The target is a surface-adhesin E family protein from Psychrobacter: MKKLIVSVFVSLIAVSASATDWLYIDTDKLGVDNYIDAHSVRVVDQNAQIVTAFIKMRGIEKSKLKIENKTIDSSSIKFSYDCRNENSKSLSSIFYDANGAVIHSDNNAGQFNSIHPGTSHYLNMYSACAIAGFKDISNLL

The starting binder is a 113-residue nanobody: DVQLQASGGGSVQAGGSLRLSCVASQNIRRFLGVGWYRQVPGSQRERVALIFFGRTDYAGSVEGRFTISRDNAKNSIYLQMNNLKPEDSAVYYCRAGSRDGYWGQGTQVTVSS

The site draws on several parts of the target: a strand running from L23 to T27, helical residues such as L123, I131 and I137, and loop residues including P117 to T119, L140 and L141. Many of its side chains are hydrophobic, with polar and acidic ones among them.

Every structure and binding outcome here comes from computer models of the two proteins together, and none is measured. The starting nanobody has no reliably modeled position on the target. Residues are numbered sequentially along each chain, without an antibody numbering scheme, and all swaps are in the binder.

## Design 1: F52->R

The swap F52->R, in CDR2, is predicted to diminish binding relative to the start. It trades an aromatic ring for a long, positively charged side chain. Neither version settles convincingly on the target, so no particular contact can be blamed.

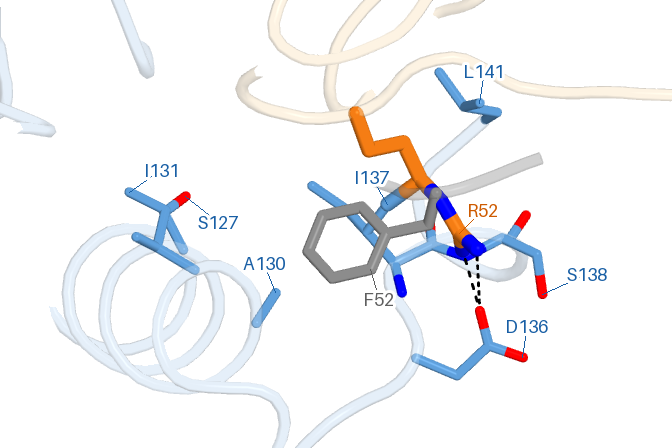
F52->R with target S127, A130, I131, D136 to S138 and L141, showing the old side chain in gray, the new one in orange and target residues in blue. Each close-up shows one of several predicted models, with close polar atoms joined by dashes; only those that persist from model to model count as bonds in the text.

## Design 2: F52->T

With F52->T, predicted affinity stays about level, and the start remains the best design so far. The binder's placement is still uncertain, but a small, neutral threonine is tolerated. That suggests arginine's penalty comes from something other than losing the ring.

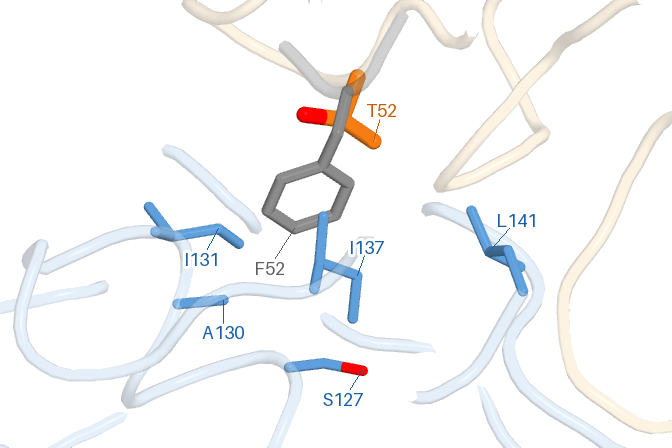
F52->T with target S127, A130, I131, I137 and L141.

## Design 3: L32->S

In CDR1, L32->S is disfavored by the calculation. Serine is smaller and more polar than leucine, so lost hydrophobic surface is a possible cause, though there is no dependable interface to check this against.

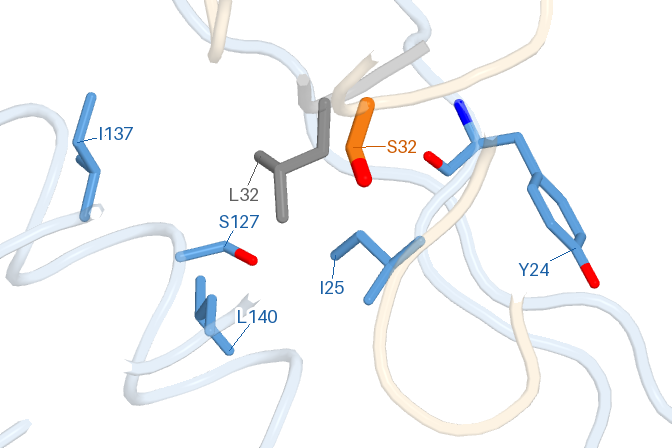
L32->S with target Y24, I25, S127, I137 and L140.

## Design 4: F52->E

Back in CDR2, F52->E is predicted to bind more weakly than the start, again without a trustworthy pose. Both charges now fare worse here while threonine makes little difference, which suggests that this position prefers an uncharged side chain.

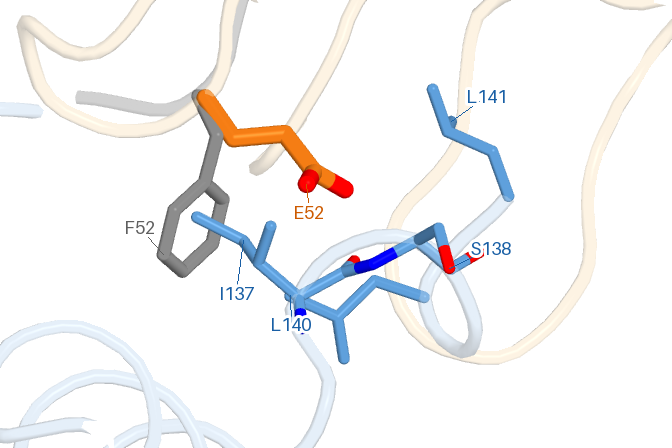
F52->E, with the old binder laid onto the new pose, and target I137, S138, L140 and L141.

## Design 5: R99->D

Predicted affinity falls with R99->D in CDR3. The swap reverses the charge and shortens the side chain, replacing hydrogen bond donors with acceptors. The models are too unsettled to say which change matters.

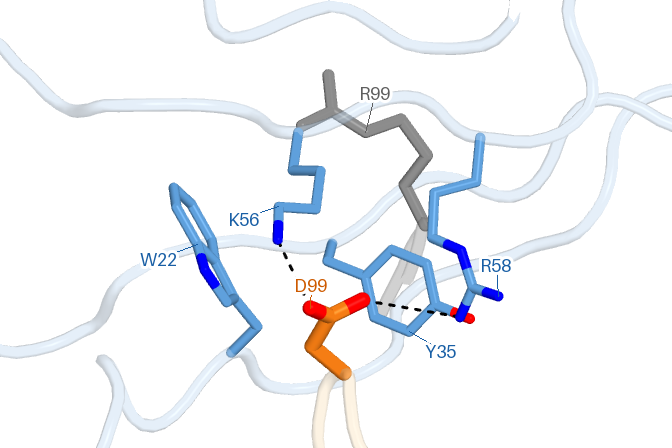
R99->D, with the old binder laid onto the new pose, and target W22, Y35, K56 and R58.

## Design 6: G97->A

G97->A, also in CDR3, is predicted to diminish binding. Alanine adds only a methyl group, but that narrows the backbone shapes a loop can adopt. No reliable contacts are available to explain the loss.

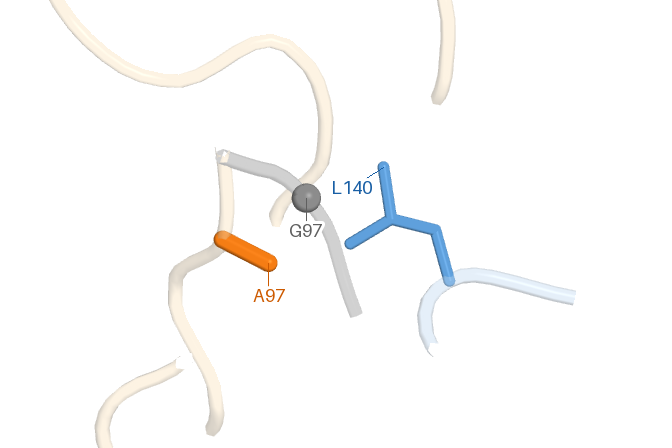
G97->A with target L140.

## Design 7: G97->R

The calculation disfavors G97->R, and the binder's position remains unresolved. Since a tiny neutral side chain and a large charged one both lose to glycine, the loop may need glycine's flexibility or have little room here.

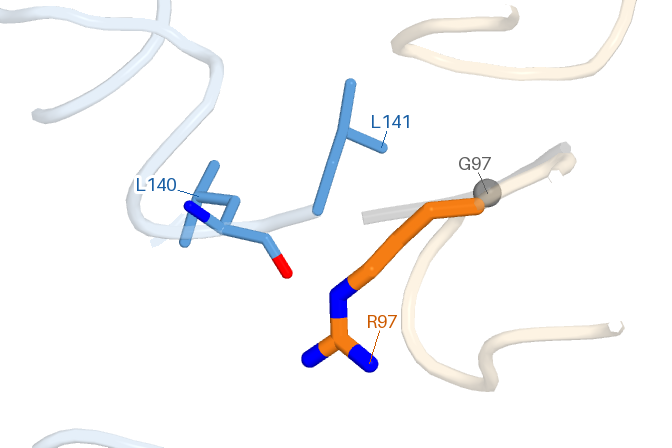
G97->R, with the old binder laid onto the new pose, and target L140 and L141.

## Design 8: R55->F

With R55->F in CDR2, the nanobody is predicted to bind more weakly. Phenylalanine offers a hydrophobic ring but gives up arginine's charge and side-chain hydrogen bonding. The trade brings no well-defined complex, even against a site this rich in nonpolar residues.

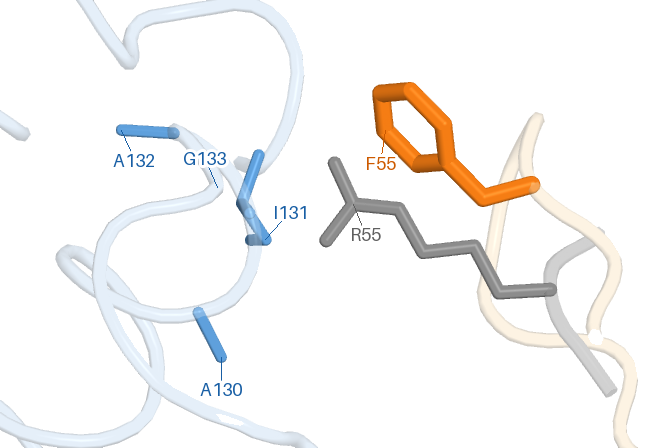
R55->F with target A130, I131, A132 and G133.

## Design 9: L32->G

L32->G lowers predicted affinity. Glycine removes the side chain altogether and can loosen CDR1. As with serine, the missing leucine bulk may be the cost, although the pose is too doubtful to show it.

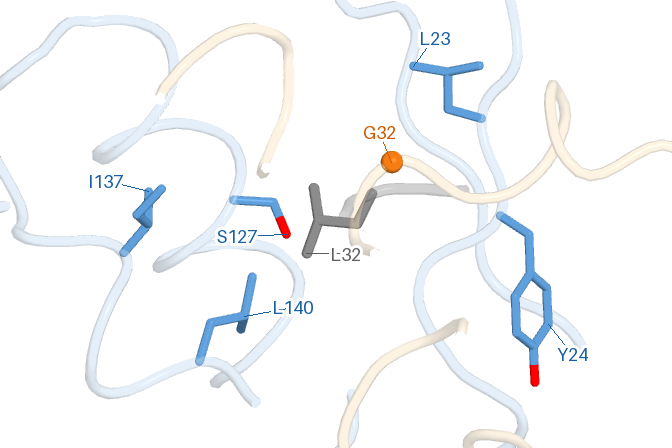
L32->G with target L23, Y24, S127, I137 and L140.

## Design 10: L32->H

L32->H is disfavored by the calculation and leaves the placement uncertain. Histidine is roughly as large as leucine, but flat and more polar. Taken with serine and glycine, it suggests that size alone is not enough, and that leucine's shape or hydrophobic character matters.

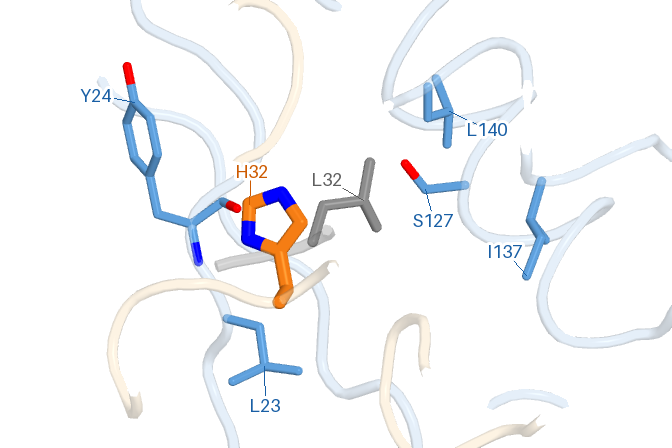
L32->H with target L23, Y24, S127, I137 and L140.

## Design 11: R55->A

The swap R55->A is predicted to diminish binding. Nonpolar replacements both large and small now trail arginine, so its reach, charge or hydrogen bonding may be useful. No dependable contacts separate these possibilities.

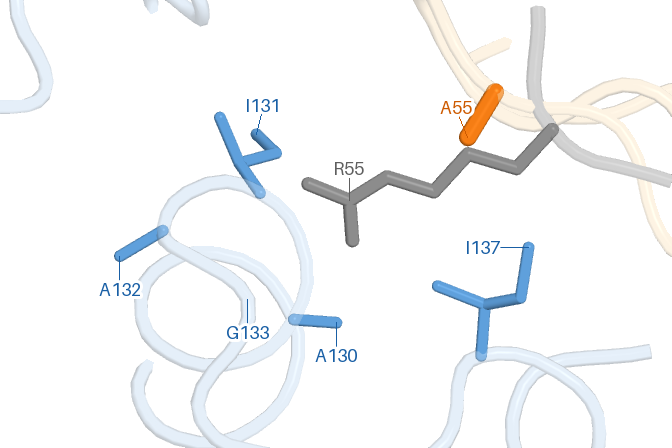
R55->A with target A130 to G133 and I137.

## Design 12: R99->L

With R99->L, predicted affinity falls, and the start is still the best design so far. Neither leucine nor aspartate supplies arginine's positive charge or side-chain hydrogen bond donors. That could account for both losses, though the models give no firm interface to confirm it.

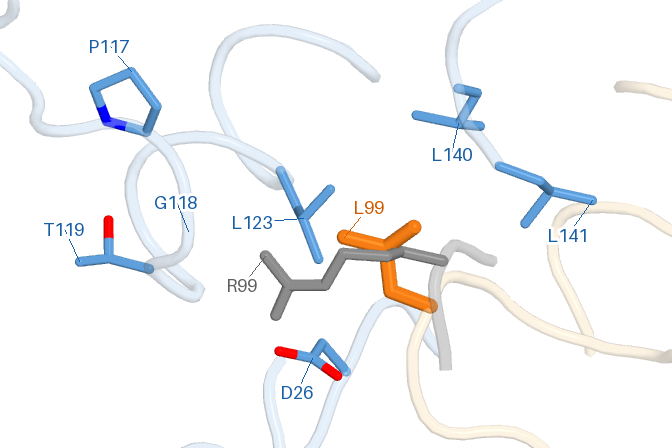
R99->L with target D26, P117 to T119, L123, L140 and L141.

## Design 13: S98->L

S98->L, in CDR3, is predicted to bind far more tightly than the start and becomes the best design so far. Where the serine version has no settled position, this one has a defined interface. The backbone of binder L98 forms a hydrogen bond with the backbone of target I25, while its side chain rests against target L123 and L140.

Serine has the same backbone groups, so the likely source of the gain is the side chain. Leucine can reach and cover two target leucines in a way that a short, polar serine cannot. That packing may in turn hold CDR3 in place against the target strand.

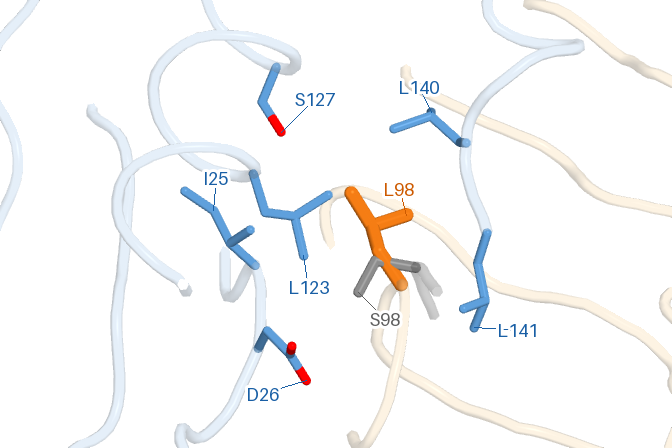
S98->L with target I25, D26, L123, S127, L140 and L141.

## Design 14: D100->G

Added to the L98 design, the CDR3 swap D100->G is predicted to diminish binding and is dropped. Binder D100 makes a hydrogen bond to target D26 through its backbone, but also puts its negative charge close to that acidic residue. Glycine keeps the bond and removes the charge.

That local change looks helpful, so it does not explain the result. Elsewhere, however, binder D57 now lies near target D136, creating another pair of like charges. This new repulsion, or a floppier CDR3, may outweigh the relief.

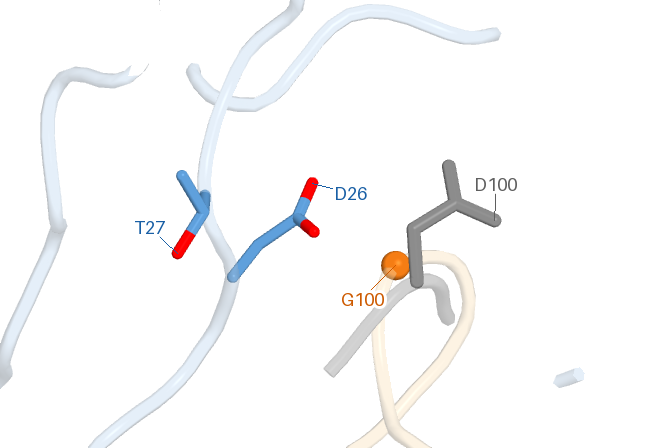
D100->G with target D26 and T27.

## Design 15: D100->E

D100->E, also made on the L98 design, is predicted to boost binding and is kept. Aspartate's backbone hydrogen bond and its close charge encounter with target D26 both disappear, and glutamate only grazes that residue.

Glutamate has the same charge on a side chain one carbon longer, which plausibly lets it hold that charge away from target D26. Unlike glycine, it can ease the repulsion without making the backbone much more flexible.

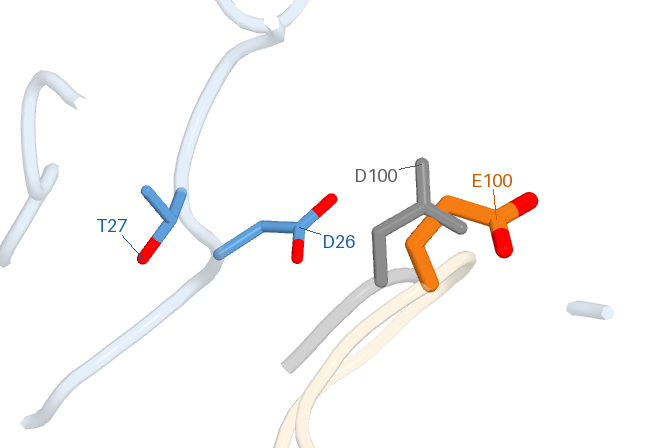
D100->E with target D26 and T27.

## The overall best design

The best design carries S98->L + D100->E and is predicted to bind far more tightly than the start, with a confidently modeled interface: DVQLQASGGGSVQAGGSLRLSCVASQNIRRFLGVGWYRQVPGSQRERVALIFFGRTDYAGSVEGRFTISRDNAKNSIYLQMNNLKPEDSAVYYCRAGLREGYWGQGTQVTVSS

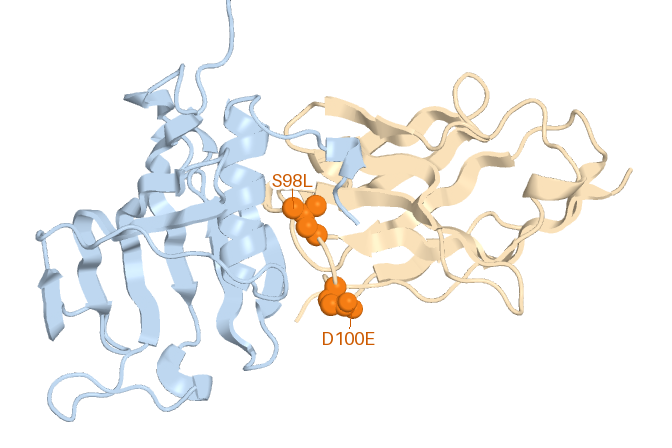
The whole final complex, with the target in pale blue, the binder in pale orange and the side chains from S98->L + D100->E as orange spheres.

## What this target wants

The predictions favor hydrophobic packing alongside backbone pairing with the target strand. The clearest preference is leucine over serine at binder position 98, which in the final model bonds to the backbone of target I25 and lies against L123. In CDR1, binder R30 and L32 pair backbone to backbone with target Y24, which also touches the binder's aromatic F31 and Y102. Binder L32 nestles against target L23 and I36, which may explain why smaller or more polar replacements lose.

CDR2 covers more nonpolar surface. Binder F52 meets target S127, A130, I131, I137 and L140, a setting that appears to suit an uncharged residue, although threonine's tie with phenylalanine is seen only in the starting design. Nearby, binder F53 contacts target L23, A38 and I131, and binder L50 leans on target L140.

Around this packing, the models favor hydrogen bond donors that reach the target's backbone. Binder R99 bonds to target P117, G118 and T119, and binder R55 to target A130. The binder's framework R47 reaches target I137, S138 and L140, while its Y37 and R95 bond to target L141.

The calculations therefore favor leucine at binder positions 32 and 98, arginine at 55 and 99, glycine at 97, and glutamate at 100, where it stays mostly clear of target D26. They argue against either charge at 52, against giving up those arginines for nonpolar residues, and against using glycine to remove the charge at 100.